Mutating an antibody against a pentapeptide repeat protein

The target is a pentapeptide repeat-containing protein from Actinomycetes.

Target sequence: LLLKTSELARAKAPGRKKNPRGAALRGARLSGANLRGANLRGAYLIAADLSRADLRTADLIGADLRDANLRGADLRGAVFLTQPQLNAAHGDPKTHIPPPLTRPTHWT

Starting antibody Fv, with the heavy chain (HC) and light chain (LC) each numbered sequentially: VH: QVQLQQSGTELVMPGASVKMSCKASGYDITDFAMHWVKQRPGQGLEWIGSILKAFNIISHNEKFKGKATLTVDESSSTAYMQLSSLTSEDSAVYFCSRSYDGQNRLDYWGQGTSVTVSS VL: DIVLTQSPAILSVSPGERVSFSCRASQNIKNYLHWYQQRTNESPRLIIKYASTLESGIPSRFSGSGSGTDFTLSINSVESEDIADYYCQQGNTNLITFGGGTKLELK

Predicted starting complex, target first:
């Protein structure tokens, strides 16, 4: 799923500078939140409480999930979620993970 | 300097809709959650919902799902709330308020929009 | 839903007296409780964040304490400008709630 160089250059294209990724979401209290299909690209979700959140089909490209709480969260169909992002977070047996990702060994 | 300027008083008929505005200045409206709060005459504060436009995160108090629709127009730096199917219970002052982070403290408030639904 | 119960509904005090406002949460909200002041015909104003941290520009006679379910706002020497309604609000989840408010009035 490698982007072409021209697509990467266009992705850097002009537009309003966004809030530095996650000033609004660092440590966010989102337990049980309905985030189905949410645009979380580049979100700074460090230490966010996403326990039991509905993240089905959410777009997580480039999101920073270090120390995020994903216990009981539903990530089925999450778009562009990577194994390193998942490994940086905390989950449990109730966390639903999309294939082909695997449950990190440090969970429970 | 952060300011939230709300639209003026609305006098409306039962069953109608009203759309009120909250113009943000001094910051990028898409980067901070905008909250809406209801206060009926002589009563307390009741949270309606919030929108964080940068990530398309919208939350509602269950009581207001289907009643309130929250949007943000980036180009005009303006948040909107539309209330539908108005009844006398909707007569209130409505505040917009900003929170900076995901820990939901409301640090700046608009001056309020008064809505009166004629009975 | 997280319910916040404020008591009493009305506090009547003389200038210079110490006053305390109670807010009790229906479940543990850690320190994610914020206090607001609303003077007559004004918008609410944030005065205390995270249960105990004074908002910038708020006089030091205001203080907050508590964690978990029981929270207190205090004014150690009431001044006439403190006459207002006071609300607690929890931010522990994205579905925030307010307490019912306590009216502070002078005798």
């Amino acid at each position: 799923l490698l982007l072409k160089t021209s697509e990467l250059a266009r992705a850097k294209a002009p537009g309003r500078k966004k809030n530095p990724r996650g000033a609004a979401l660092r440590g966010a209290r989102l337990s049980g939140a309905n985030l189905r299909g949410a645009n979380l690209r580049g979100a700074y979700l460090i230490a966010a409480d996403l326990s039991r959140a509905d993240l089905r089909t959410a777009d997580l490209i480039g999101a920073d999930l270090r120390d995020a709480n994903l216990r009981g969260a539903d990530l089925r169909g999450a778009v562009f979620l990577t194994q390193p992002q998942l490994n940086a977070a905390h989950g449990d047996p109730k966390t639903h993970i999309p294939p082909p990702l695997t449950r990190p060994t440090h969970w429970t | 300097q952060v300011q939230l300027q709300q639209s003026g008083t609305e006098l409306v008929m039962p069953g109608a809709s009203v759309k009120m505005s909250c113009k943000a200045s001094g910051y990028d409206i898409t980067d901070f959650a905008m909250h809406w709060v209801k206060q009926r005459p002589g009563q307390g504060l009741e949270w309606i919902g919030s929108i964080l436009k940068a990530f398309n995160i919208i939350s509602h108090n269950e009581k207001f799902k289907g009643k309130a629709t929250l949007t943000v127009d980036e180009s005009s730096s303006t948040a909107y709330m539309q209330l539908s199917s108005l009844t006398s219970e909707d007569s209130a002052v409505y505040f917009c308020s900003r929170s900076y982070d995901g820990q939901n403290r409301l640090d700046y408030w608009g001056q309020g929009t008064s809505v009166t639904v004629s009975s | 839903d997280i319910v916040l119960t404020q008591s009493p509904a009305i506090l009547s005090v003389s200038p210079g007296e110490r006053v305390s406002f109670s807010c009790r949460a229906s479940q543990n909200i850690k320190n994610y409780l914020h206090w607001y002041q609303q003077r007559t015909n004004e918008s609410p104003r944030l005065i205390i964040k995270y249960a105990s941290t004074l908002e910038s520009g708020i006089p030091s006679r205001f203080s907050g304490s508590g964690s978990g379910t029981d929270f207190t706002l205090s004014i150690n020497s009431v001044e006439s400008e403190d006459i207002a309604d006071y609300y607690c609000q929890q931010g522990n989840t994205n579905l925030i709630t307010f307490g019912g408010g306590t009216k502070l009035e002078l005798k």

All the structures and outcomes here are computed predictions, not laboratory measurements.

How does the variant with LC N92R and LC N94S stack up against our baseline, the starting design?

Result: Far behind on predicted binding. Both original CDR-L3 asparagines hydrogen-bond with target R29, and LC N94 also rests against target L30. The variant has no reliable bound structure. An arginine beside target R29 may be repelled, but either mutation could be responsible.

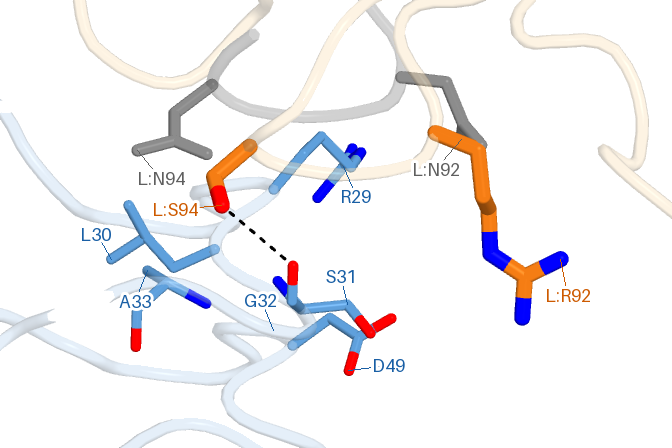
LC N92R and LC N94S near target R29, L30 and S31, with old side chains in gray, new ones in orange and target residues in blue. These views use one predicted model apiece and draw its polar contacts as dashes; the text counts only contacts that most of the models share.

Would swapping the baseline for the variant with HC D101I and HC G102R improve our hit?

Result: No, a large predicted setback. In CDR-H3, HC D101 only grazes target A23 and A24, while HC G102 bonds backbone to backbone with target A24 and R29. The variant cannot be placed with confidence. So close an approach may need a small glycine, though the mutations are not separated here.

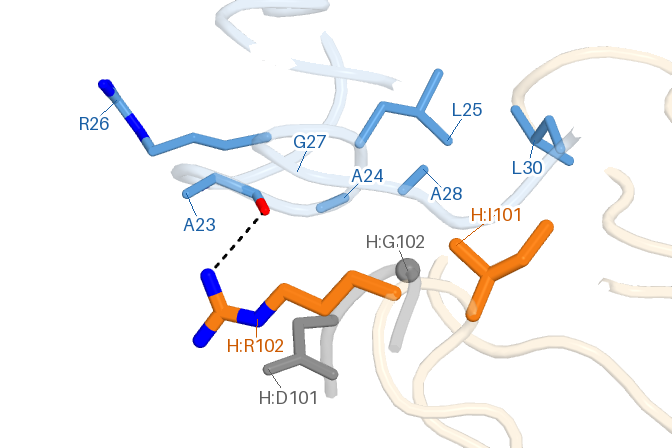
HC D101I and HC G102R beside the target stretch from A23 to A28.

Does LC N92W make this antibody a better binder?

Result: No, it is predicted to be a worse one. Tryptophan keeps the hydrogen bond from its backbone to target R29, but trades asparagine's side-chain bond for packing. HC L52 also loses its packing with target A24 and L25, as does HC Q103 with target R29. Bulk seems a poor substitute for a well-placed polar group.

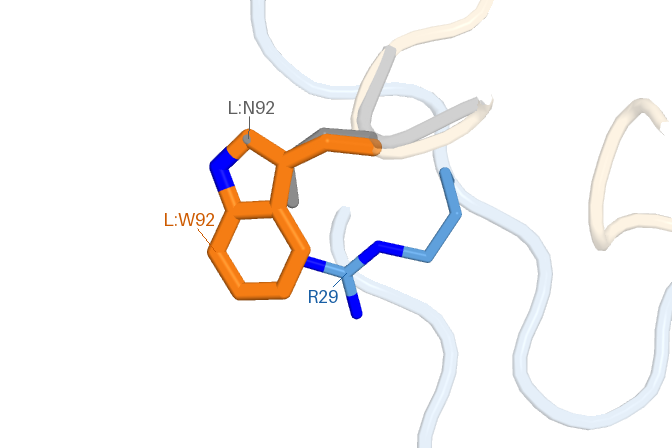
LC N92W beside target R29.

How does HC I57P with LC N92K compare with the baseline?

Result: Far behind it in the predictions. HC I57, in CDR-H2, normally nestles against target L25 and L35, while LC N92 bonds to target R29. No dependable complex emerges. Proline could distort its loop, lysine could repel the arginine, or both.

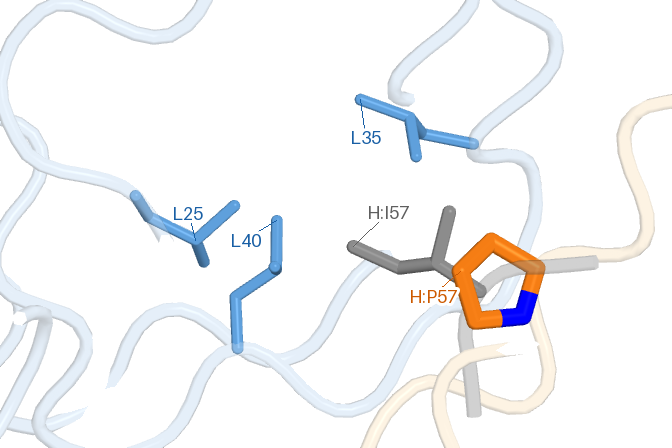
HC I57P laid onto the baseline pose, near target L25, L35 and L40.

Would adopting HC L52V and LC T93I improve our hit?

Result: No, the computed setback is large. In the baseline, HC L52 of CDR-H2 lies against target A24 and L25, and LC T93 of CDR-L3 just brushes target R29. Valine may be too short to reach that hydrophobic patch, but with paired mutations and no trustworthy structure, the cause stays open.

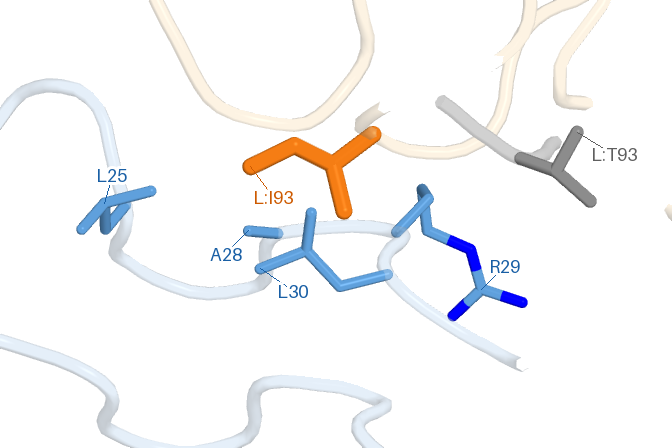
LC T93I laid onto the baseline pose, near target A28, R29 and L30.

Does HC D101G make for a better binder?

Result: No, predicted binding is about the same. Aspartate skims target A23 and A24, and glycine skims only the latter. The antibody shifts, bringing HC Y100 against target A24 and LC N94 against target A33. Meanwhile HC L52 leaves target A24 and L25, and HC Q103 loses its bond to the backbone of target G27. Gains and losses may cancel, and the baseline stays.

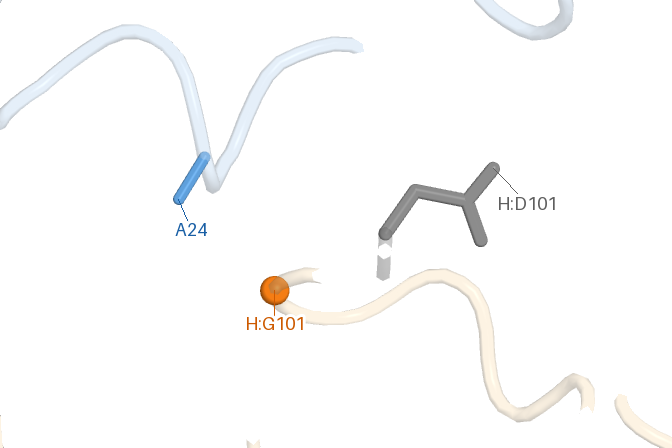
HC D101G near target A24, with the baseline laid onto the new pose.

How does the LC N92Q variant stack up against the baseline?

Result: Behind it on modelled binding. Glutamine carries the same amide one carbon farther out, yet the antibody moves and this position's hydrogen bonds to target R29 give way to a faint touch. Together with the tryptophan result, this suggests that asparagine's length matters as well as its polarity.

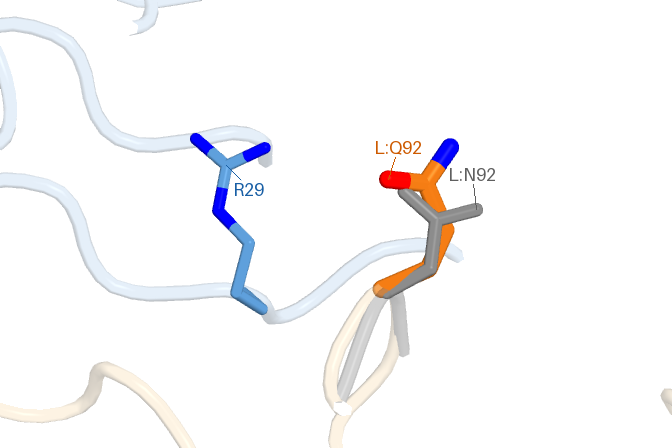
LC N92Q near target R29, with the baseline laid onto the new pose.

Would trading the baseline for HC D101V improve our hit?

Result: No, a large setback is predicted. Valine presses against target A24 and L25, where aspartate makes little contact, and the repositioned antibody brings HC F55 onto target A24. HC L52 and HC Q103 lose the same contacts as in the tolerated glycine variant, so the contacts do not explain the drop. A branched side chain may strain the loop.

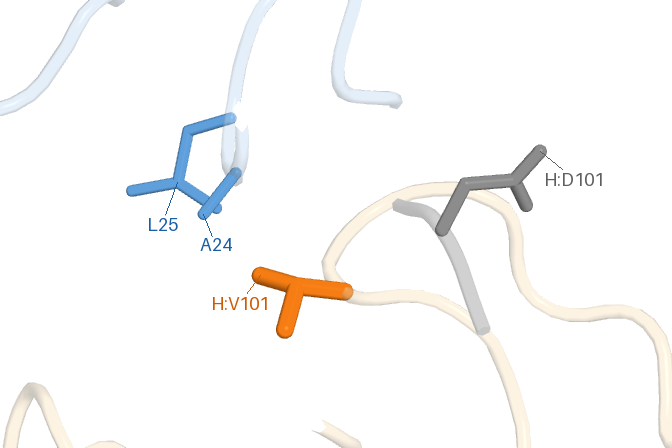
HC D101V near target A24 and L25, with the baseline laid onto the new pose.

Do HC D28Q and LC Y32Q make this a better binder?

Result: No, a far worse one by prediction. HC D28 in CDR-H1 hardly reaches target K17, whereas LC Y32 in CDR-L1 leans on target R29. Aromatic rings suit arginine's flat end, so losing the tyrosine is a plausible cause, though it is not isolated and the variant's placement is uncertain.

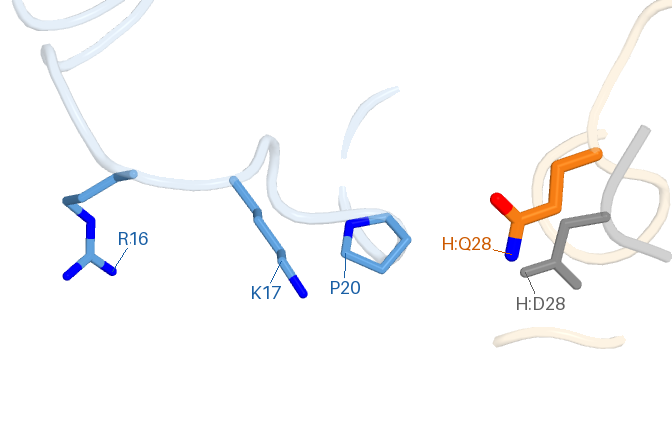
HC D28Q near target R16, K17 and P20.

Where does HC N104D stand against the baseline?

Result: Far behind in predicted binding. HC N104, in CDR-H3, makes only glancing contact with target R29. A negative charge near arginine looks attractive, yet no convincing complex forms. Perhaps aspartate pays to shed water without reaching a good salt-bridge geometry.

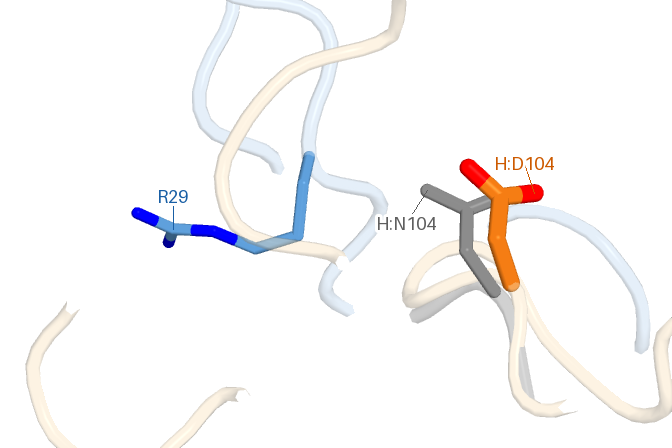
HC N104D laid onto the baseline pose, beside target R29.

Would swapping the baseline for HC N104Y improve our hit?

Result: Yes, a predicted improvement. Where asparagine only grazes target R29, tyrosine lies against it and hydrogen-bonds to its backbone. The long aromatic side chain appears to span a gap that asparagine and aspartate cannot. This variant becomes the baseline.

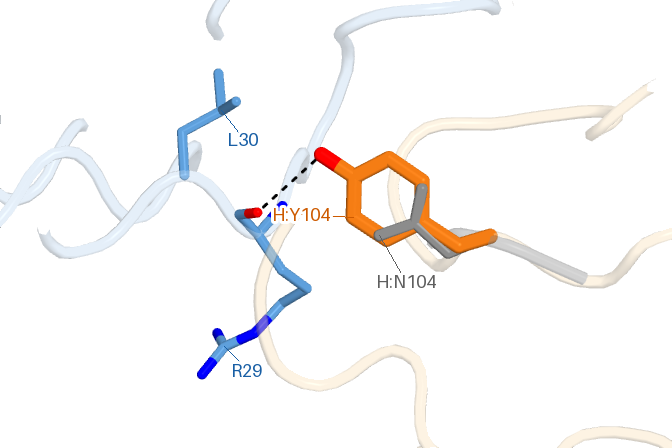
HC N104Y near target R29 and L30, with the earlier antibody laid onto the new pose.

Do HC D31L and HC Y104W make the antibody a better binder?

Result: Yes, they are predicted to. In CDR-H1, leucine keeps aspartate's contact with target P20 and adds target R21, whose long hydrocarbon stem can suit a nonpolar neighbor. Tryptophan retains the bond to the backbone of target R29 but moves its packing to target L30, and HC Q103 stops resting on target R29. Neither mutation can take sole credit, and both enter the baseline.

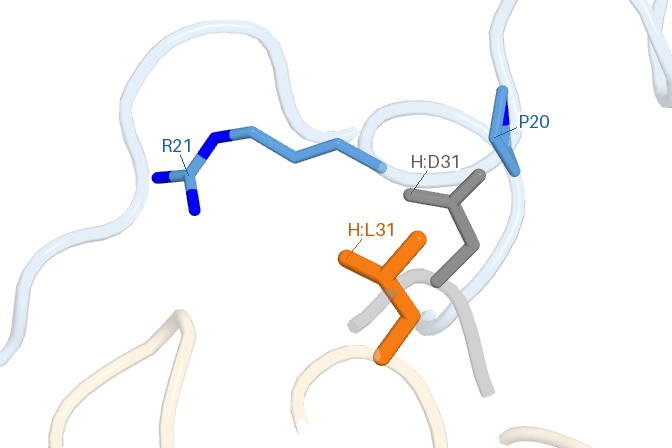
HC D31L beside target P20 and R21.

How does HC A54L with LC N31L measure up to the baseline?

Result: Behind it on computed binding. HC A54, in CDR-H2, hydrogen-bonds through its backbone to target R21, and leucine replaces that bond with packing. LC position 31, in CDR-L1, has no consistent target contact before or after. The lost bond is the likelier cause, although an indirect LC effect remains possible.

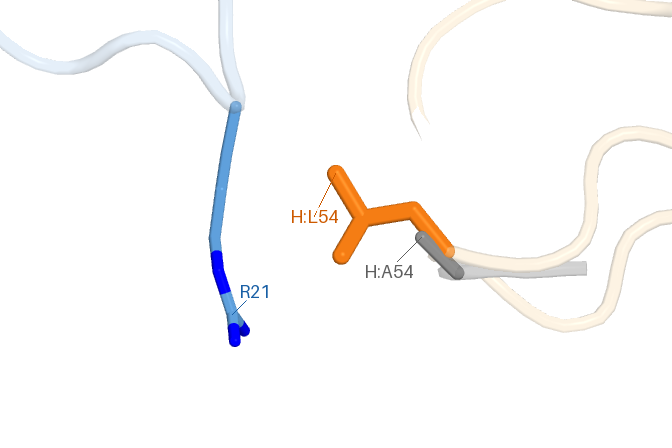
HC A54L beside target R21.

Would moving to HC N56M and HC G102F improve our hit?

Result: No, a large modelled setback. In CDR-H2, methionine settles against target A38 and N39, which asparagine only brushes. Phenylalanine keeps glycine's backbone bond with target R29 and adds packing with target A24, L25 and A28. The antibody shifts, LC T93 gains a bond to the backbone of target S31, and HC L31 loses target R21. These mostly added contacts do not explain the outcome, though the extra bulk may force a poorer fit.

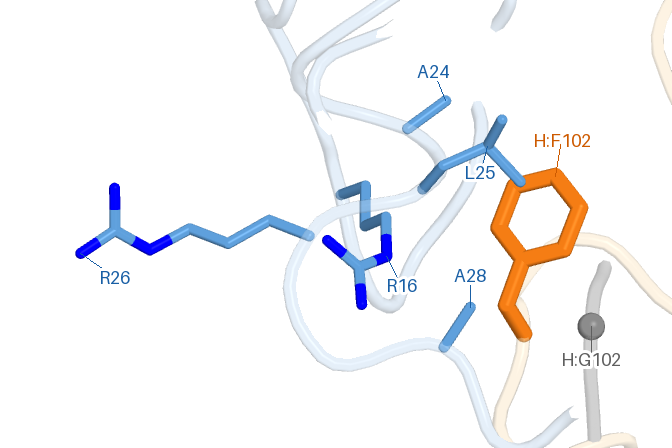
HC G102F among target R16, A24, L25, R26 and A28.

Do HC F55R and LC Y32W give us a better binder?

Result: No, a much worse one is predicted. HC F55, in CDR-H2, sits among target R21, A24, L25, L40 and A43 and bonds backbone to backbone with target N39, while LC Y32 lies against target R29. The variant finds no reliable placement. Charge probably suits that largely nonpolar patch badly, and tryptophan may also crowd target R29.

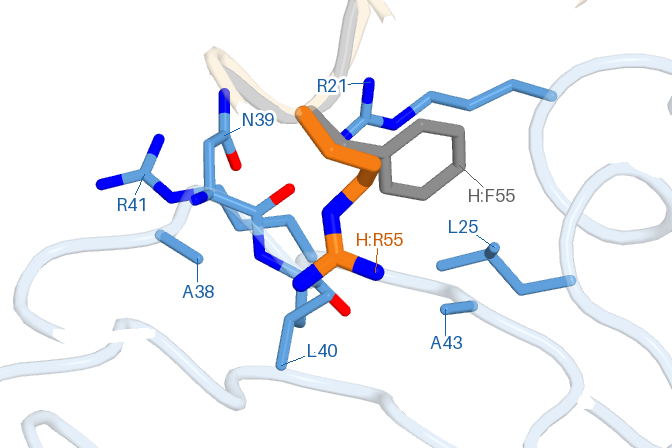
HC F55R laid onto the baseline pose, near target R21, L25, N39, L40 and A43.

The best design overall carries HC D31L and HC N104W, the latter reached through tyrosine, and is predicted to bind far better than the start, with a confidently modelled interface.

Final sequence: VH: QVQLQQSGTELVMPGASVKMSCKASGYDITLFAMHWVKQRPGQGLEWIGSILKAFNIISHNEKFKGKATLTVDESSSTAYMQLSSLTSEDSAVYFCSRSYDGQWRLDYWGQGTSVTVSS VL: DIVLTQSPAILSVSPGERVSFSCRASQNIKNYLHWYQQRTNESPRLIIKYASTLESGIPSRFSGSGSGTDFTLSINSVESEDIADYYCQQGNTNLITFGGGTKLELK

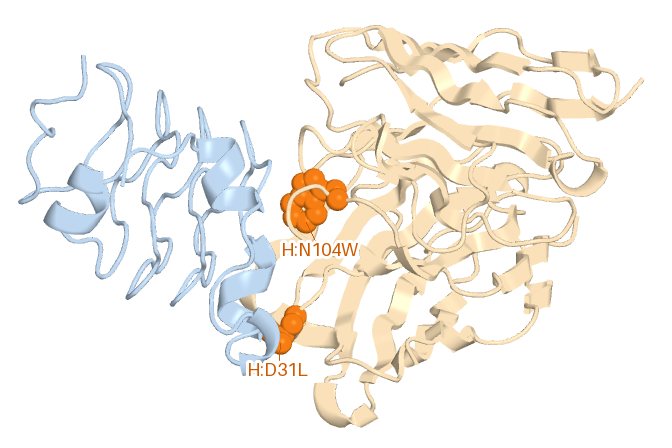
The final complex, with the target in pale blue, the antibody in pale orange and the side chains of HC D31L and HC N104W as orange spheres.

For this target, the predictions favor surrounding its R29 with hydrogen bonds and aromatic rings. LC N92 supplies a short amide, LC Y32 a ring, and LC N94 and HC G102 backbone bonds, while HC Q103 bonds to the nearby backbone of target R26 and G27. HC position 104 does best with a large aromatic that can donate a hydrogen bond.

They also favor nonpolar side chains over the neighboring surface: HC L52, HC F55 and HC I57 across target L25, L35 and L40, and, on evidence from a paired mutation, HC L31 at target P20 and R21. HC A54 offers its backbone to target R21, and the ring of HC Y100 meets target R16.

The predictions argue against lengthening LC N92, putting valine at HC 101 or placing aspartate at HC 104. Paired mutations suggest, less firmly, avoiding bulk at HC 54 or HC 102, proline at HC 57, and positive charge at HC 55 or LC 92. Extra packing is a poor bargain in these models when it costs an existing hydrogen bond.